# Design review: a minibinder against an ANTAR domain-containing protein

A phenylalanine on one of the target's strands met the binder in two ways, pairing with it through the backbone and offering an aromatic ring to its nonpolar side chains. The target was an ANTAR domain-containing protein from Hyphomicrobiales, possibly a single domain of it. Every structure and outcome here was computed, and none rests on a binding measurement.

Target sequence: MKRIGCQVDTLWPVPDRWPAHADVVFCLFAGHPSLDGRTLKRSRDGTLIGIVEYESPTIVRELLEADVHAVIGKPIHPFGIMSTLTVASSRYRFECRQNSKIAKLDETLRSRRVVNNAVRLLAAERSISEEHAYQCIRRWSLEGRASMTKVADQVLACGSELSDPNFRFKPKEAL

Starting binder, 78 residues: GPYRIVLAQDVDDPERAIVMHALEDADGNPYPSVLDGDELVIAPLPGVEPSDEELRRLQRQGRRAAAAERARRRARAQ

Predicted complex (target, then binder):
């Protein structure tokens, strides 16, 4: 969805959750005891840029705990802001792409595990080869217009009913 | 919804607070800016590519705003 316009808001004090719909947060790290970088990181849903007046062990720790995408020192210069925003936003987008890839891989591995477990269970219950059991599950997937994972989930839930040659995948009852 | 930029700060002294607001181009599209100390910063929105002429105009607009803010701060300090 394309963005229309820009909105700039100031929040006072620093919130303990990412502001709703904020694409970029500039956060001043001034060493106040109420700032919790871990809380900001846990709820982060956009680009986080830290602003600092000085470096101290406390401020550096807070920046690291918040896992900011960039840091700006004061005084703020026009050239520095544009470059910082561009680089920080690029790093955030890269982070999002990597997280999306990890989520897809996790789903693929989980799906393979579930299907393989269902194949082994069906093969054992019907005393057929794993290849034949796989083809049964695939056929049920096509006939029921359901993913292999949905068919496999039902197979795993049915247990000893699978030995009944009249057993069929029931698409409306699939989880 | 609009591209949203948030400035978050825990500054008790208003004189130390950073001022951020949007500037507008000739067509009324907002450009975010940050004012701290004596300088105004203009940062173009992602996906917006103003012409060189628009950029020069925004810079002049921003410098006028910064000069006005600096004058207000000097008057307050007296």
């Amino acid at each position: 969805m394309k963005r229309i316009g820009c909105q700039v808001d100031t929040l006072w004090p620093v919130p303990d959750r990412w502001p709703a719909h904020a694409d970029v947060v500039f956060c001043l790290f001034a060493g106040h005891p109420s700032l919790d970088g871990r809380t900001l990181k846990r709820s982060r849903d956009g680009t986080l840029i830290g602003i600092v007046e000085y470096e101290s062990p406390t401020i550096v720790r807070e920046l690291l705990e918040a896992d900011v995408h960039a840091v700006i020192g004061k005084p703020i210069h026009p050239f520095g802001i544009m470059s910082t925003l561009t680089v920080a936003s690029s790093r955030y987008r890269f982070e999002c792409r990597q997280n999306s890839k990890i989520a897809k891989l996790d789903e693929t591995l989980r799906s393979r595990r579930v299907v393989n477990n269902a194949v082994r269970l069906l093969a054992a219950e019907r005393s057929i080869s794993e290849e034949h059991a796989y083809q049964c599950i695939r056929r049920w997937s096509l006939e029921g217009r359901a993913s292999m994972t949905k068919v496999a989930d039902q197979v795993l839930a049915c247990g000893s009913e699978l030995s009944d040659p009249n057993f069929r995948f029931k698409p409306k009852e699939a989880l | 919804g609009p591209y949203r930029i948030v400035l978050a700060q825990d500054v008790d002294d208003p004189e130390r607070a950073i001022v951020m607001h949007a500037l507008e181009d000739a067509d009324g599209n907002p450009y975010p800016s940050v004012l701290d100390g004596d300088e105004l910063v203009i940062a173009p929105l992602p996906g917006v590519e103003p012409s060189d002429e628009e950029l020069r105009r925004l810079q002049r607009q921003g410098r006028r705003a910064a000069a006005a803010e600096r004058a207000r701060r000097r008057a307050r300090a007296q």

In the starting model, the binder's first strand ran between two target strands and hydrogen-bonded to both, one of them carrying that phenylalanine, F26. Other binder strands and a loop covered the target's K74, I76, P78 and I81. All mutations were in the binder, and each candidate was made from the running best and compared with it.

## 1. Positions 6 and 17

The first candidate combined V to L at position 6 with A to D at position 17, and ranked far worse than the start. Binder V6, in the first strand, had rested against target L11 and P19, while A17, in a binder loop, had touched target W12. The candidate could not be placed reliably, so its contacts were unknown. Leucine may have crowded the paired strands, or aspartate may have put a charge against a largely nonpolar ring.

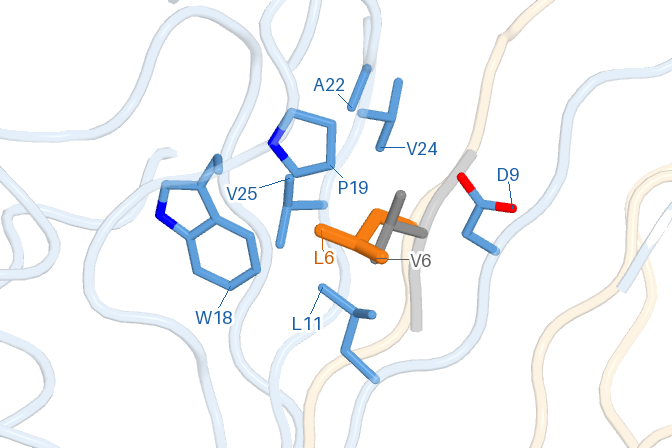
V to L at position 6, with the old side chain gray, the new one orange and target residues blue, including L11, P19 and V24. Dashes in these pictures mark polar contacts in a single prediction; some don't hold up in repeat predictions, and the text doesn't count them.

## 2. Position 39

E to D at position 39 left the ranking about level, and the start remained the running best. The glutamate, in the binder's fourth strand, had only grazed target I76 and P78. The shorter aspartate kept the charge and made no lasting contact, so there was probably little to lose.

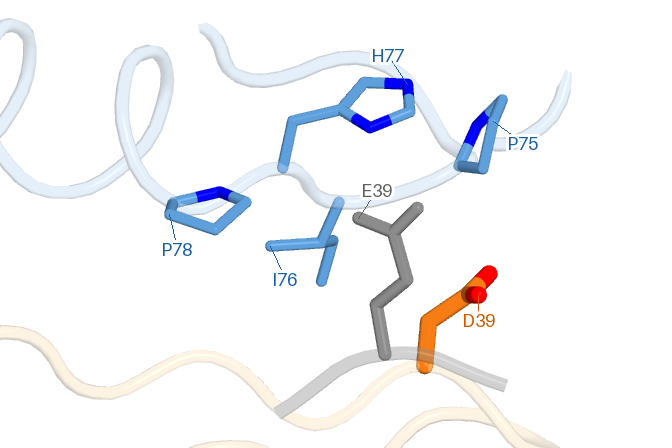
E to D at position 39, with target P75, I76, H77 and P78.

## 3. Position 34

With V to I at position 34, the candidate came out ahead in the prediction and became the running best. Both side chains lay against target I76 from the binder's third strand. Isoleucine kept the branching that suits a strand and added one carbon, which plausibly filled this nonpolar contact better. Elsewhere, binder A8 reached target C27, and binder R16 gained a backbone hydrogen bond to target K74.

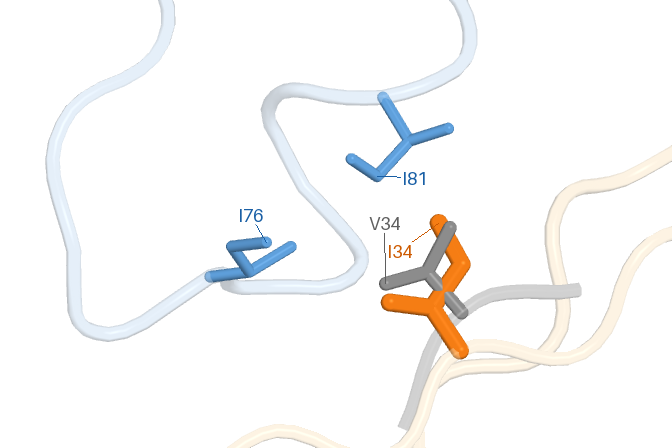
V to I at position 34, with target I76 and I81.

## 4. Position 28

G to F at position 28 was expected to hurt greatly and was not kept. The glycine, in the binder's third strand, had made only a glancing contact with target R3, and the mutant had no dependable modelled placement. Glycine permits backbone angles and close approaches that phenylalanine does not, so the binder's fold may have suffered, though the contacts did not establish a cause.

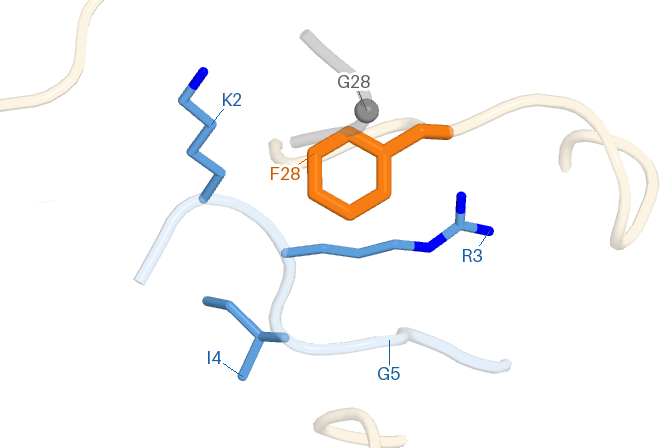
G to F at position 28, laid onto the earlier design's pose, with target K2, R3, I4 and G5.

## 5. Positions 3 and 8

Y to L at position 3 and A to I at position 8 together ranked better, and both were carried forward. These first-strand positions kept their backbone hydrogen bonds. Binder L3 touched target C6 and D23, where the tyrosine had touched D23 and V24. Binder A8 had reached target V14 and C27, and isoleucine extended that set to W12, V25 and L40.

Fuller occupation of a hydrophobic pocket was a plausible explanation, but neither mutation was tested alone. Binder G28 also gained a backbone hydrogen bond with target G5, while a few packing contacts disappeared elsewhere.

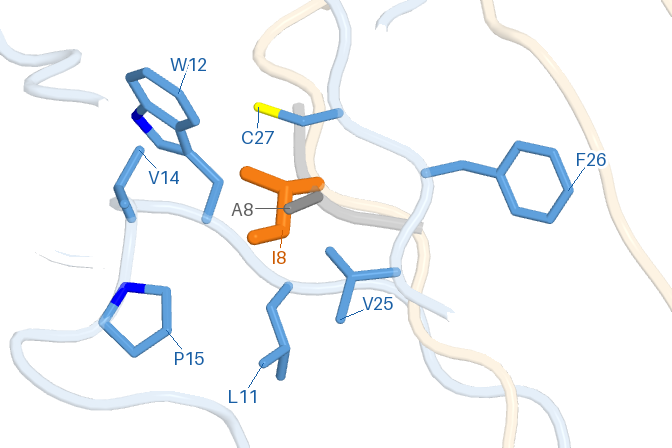
A to I at position 8, with target residues including W12, V14, V25 and C27.

## 6. Positions 16 and 36

Pairing R to K at position 16 with D to N at position 36 put the candidate far behind in the prediction. In the binder loop, lysine preserved the backbone hydrogen bond to target K74 but lost the arginine's salt bridge with target E53. In the binder's third strand, asparagine still engaged target I76 but gave up the aspartate's packing and salt bridge with target K74. Two seemingly conservative mutations thus removed two charge pairs, and either loss could have mattered.

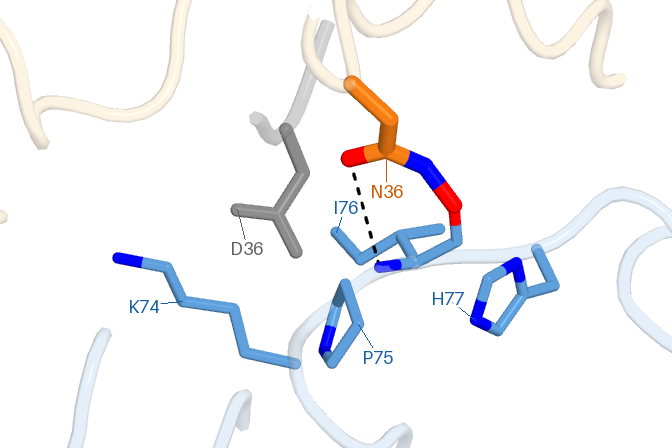
D to N at position 36, with target K74, P75, I76 and H77.

## 7. Position 36

On its own, D to P at position 36 ranked far worse. The salt bridge with target K74 and the hydrogen bond to the backbone of target I76 both vanished, leaving only a faint touch on I76. Both replacements of this aspartate had now lost the same charge pair, suggesting that it mattered. Proline also lacks a backbone amide hydrogen and may have disturbed the binder's strand.

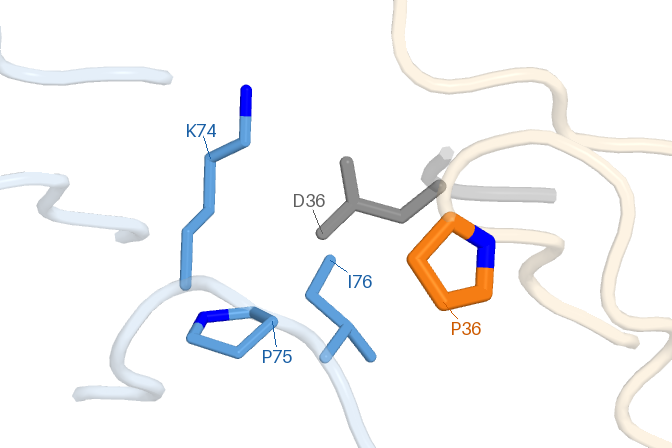
D to P at position 36, with target K74, P75 and I76.

## 8. Positions 18 and 24

This candidate carried I to V at position 18 and E to R at position 24, a combination expected to hurt badly. Binder I18 had reached from its loop to target I51 and K74, whereas the smaller valine touched target K74 and I76. In the binder's second strand, arginine traded the glutamate's contact with target G5 for a hydrogen bond to the backbone of target C6. The backbone bond between binder G28 and target G5 was also lost, so the cost could have arisen at either site.

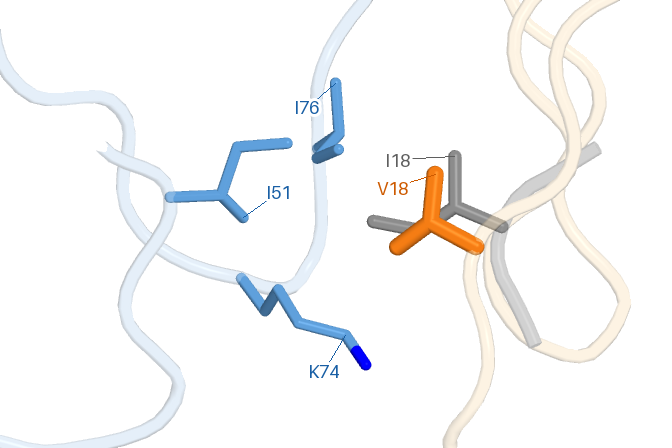
I to V at position 18, with target I51, K74 and I76.

## 9. Positions 16 and 18

R to D at position 16 with I to L at position 18 ranked worse, leaving the running best unchanged. Leucine retained the contacts with target I51 and K74 and added I76. Aspartate lost the salt bridge with target E53 and scarcely reached target K74. Reversing a charge near a target glutamate looked the likelier cause, although this pair alone could not show it.

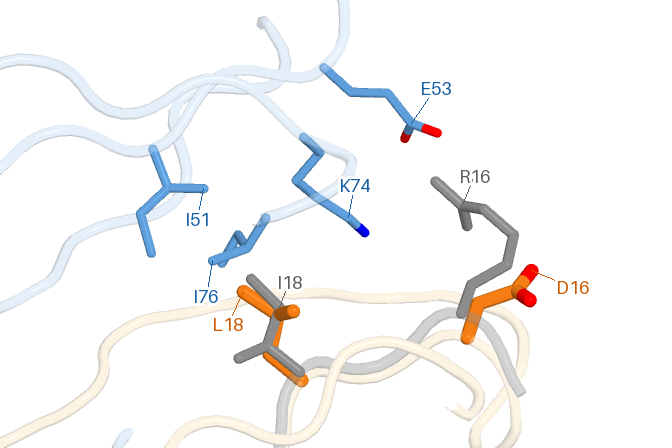
I to L at position 18 and R to D at position 16, with target I51, E53, K74 and I76.

## 10. Positions 18 and 22

Two mutations, I to P at position 18 and A to P at position 22, came out far behind in the prediction. Binder P18 lost target I51 and only brushed target K74 and I76. Position 22, in the binder's second strand, shifted from target C6 and Q7 to V8, and first-strand packing was rearranged. The lost hydrophobic reach at position 18 may have been responsible, as may backbone strain from either proline.

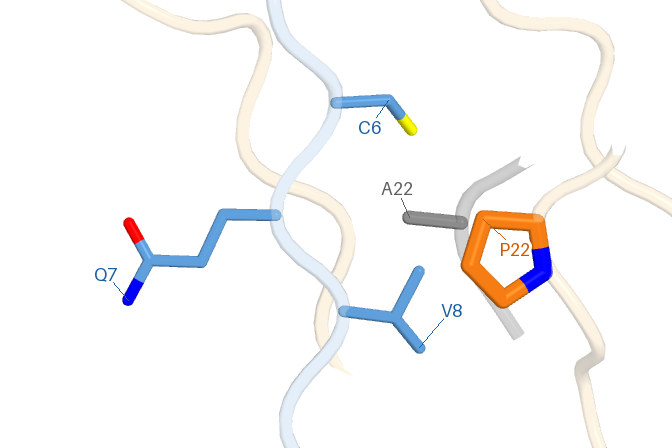
A to P at position 22, with target C6, Q7 and V8.

## 11. Positions 9 and 18

When Q to N at position 9 accompanied I to P at position 18, the candidate ranked far worse. The shorter asparagine, just past the binder's first strand, kept its backbone hydrogen bond with target L11 but no longer lay against target L28. Proline again missed target I51 and made only marginal contacts. Every candidate that lost the contact between position 18 and target I51 had fallen far behind, though each also carried a second mutation.

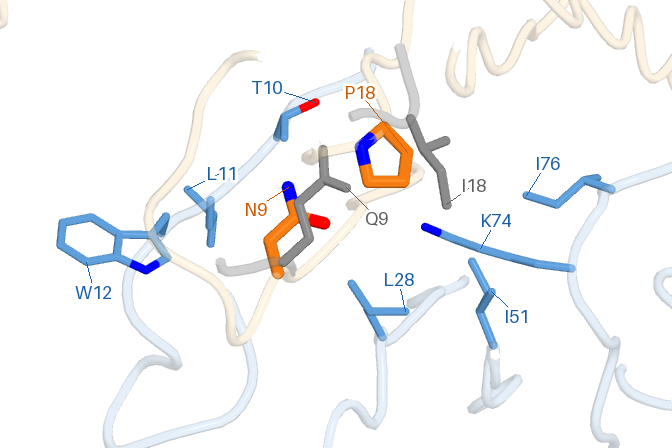
Q to N at position 9 and I to P at position 18, with target residues including L11, L28, I51 and K74.

## 12. Positions 32 and 46

P to L at position 32 together with P to D at position 46 was expected to help, and the candidate became the running best. In the binder's third strand, position 32 went from skimming target C6 to skimming target V8 and F26. Binder P46, in a loop, had touched target T86, while aspartate found no consistent partner.

These direct contacts did not explain the gain. Removing a proline from a strand may have let the binder settle differently. Among other shifts, binder D10 gained a hydrogen bond to target S34 and binder A43 met target I81, while binder Q9 lost its backbone bond with target L11.

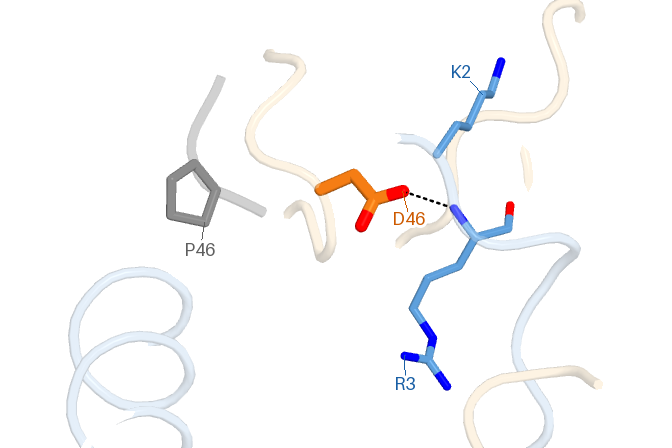
P to D at position 46, with the old binder laid onto the new pose and target K2 and R3 drawn.

## 13. Position 18

I to L at position 18, made alone, ranked about the same and was not carried forward. Leucine kept target I51 and K74 within reach and added I76, suggesting that either large aliphatic side chain could serve. This pointed to the mutation at position 16 as the cost in candidate 9, although the running best had changed in between.

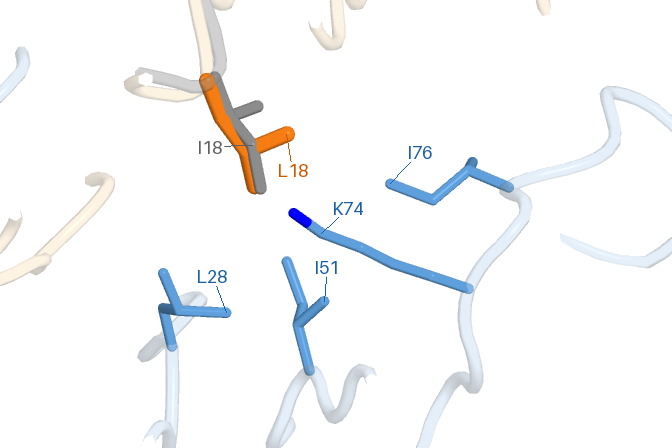
I to L at position 18, with target L28, I51, K74 and I76.

## 14. Positions 22 and 41

A to P at position 22 and V to I at position 41 came out roughly even with the running best, and neither was kept. Binder P22 retained target C6 and added V8. In the fourth strand, binder I41 extended the valine's contact with target P78 to I76 and H77, without a net benefit for the pair. The apparent tolerance of proline at position 22 made position 18 the stronger suspect in candidate 10.

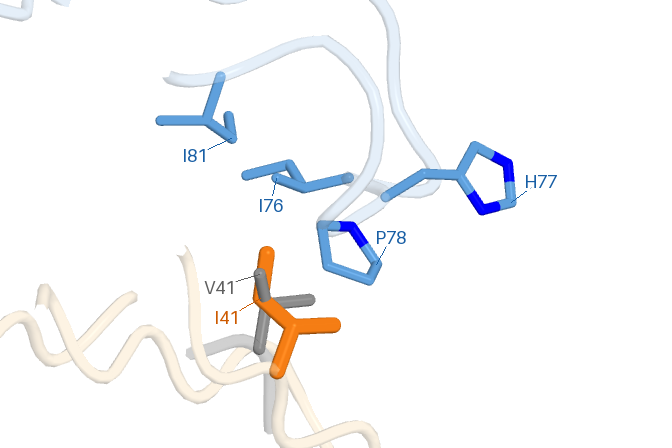
V to I at position 41, with target I76, H77, P78 and I81.

## 15. Position 42

Changing I to M at position 42 was expected neither to help nor to hurt, so the isoleucine stayed. Both side chains, in the binder's fourth strand, lay at the fringe of target P78, probably too peripheral for their shape to matter. Contacts gained and lost elsewhere had no clear net effect.

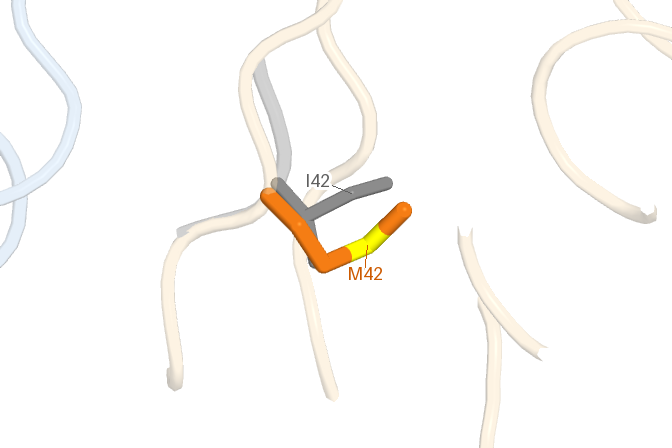
I to M at position 42, with no target residue near enough to be drawn.

## 16. Position 22

A to S at position 22 made little difference to the ranking and was not adopted. Serine kept the alanine's contact with target C6 and added a hydrogen bond to its backbone, while binder L3 lost its packing against that cysteine. A hydroxyl must give up water to form such a bond, which may have cancelled the benefit.

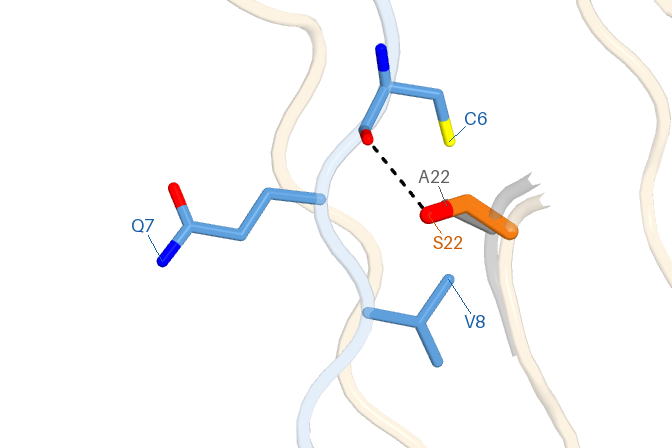
A to S at position 22, with target C6, Q7 and V8.

## The resulting design

Candidate 12 was the overall best. It ranked far better than the start, and its interface was predicted with confidence. It carried Y to L at position 3, A to I at position 8, P to L at position 32, V to I at position 34 and P to D at position 46.

Final binder sequence: GPLRIVLIQDVDDPERAIVMHALEDADGNPYLSILDGDELVIAPLDGVEPSDEELRRLQRQGRRAAAAERARRRARAQ

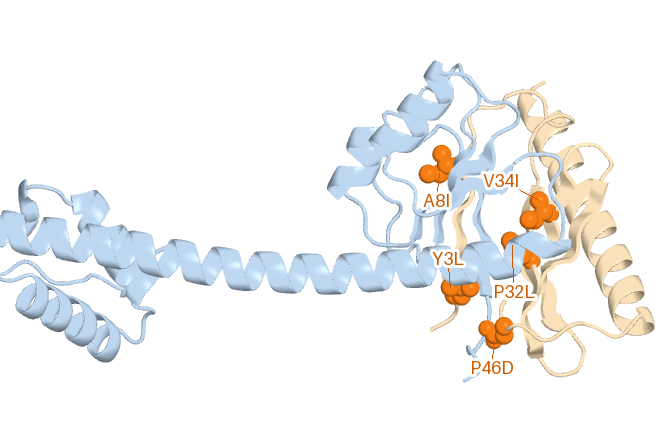
The whole final complex, with the target pale blue, the binder pale orange and side chains that differ from the start as orange spheres.

## What this target wants from a binder

The predictions favored a binder strand at positions 3 to 8, paired through its backbone with target strands on both sides. Binder I5 and L7 lay against target F26, V6 met target L11 and P19, and I8 occupied the pocket around target V14, V25 and C27. Leucine at position 3 and isoleucine at position 8 were favored as a pair, as were leucine at position 32 and aspartate at position 46.

Beside that strand, the predictions favored isoleucine at position 34 against target I76, isoleucine or leucine at position 18 reaching target I51, and aspartate at position 36 opposite target K74. Arginine at position 16 also appeared worth keeping, although it was never mutated alone and its salt bridge with target E53 was not among the final contacts.

The substitutions tried at positions 22, 39, 41 and 42 brought no predicted gain. The predictions disfavored phenylalanine in place of binder G28, proline at position 36, and leucine at position 6 combined with aspartate at position 17. They also went against every candidate that put valine or proline at position 18 or replaced the charged side chain at position 16 or 36.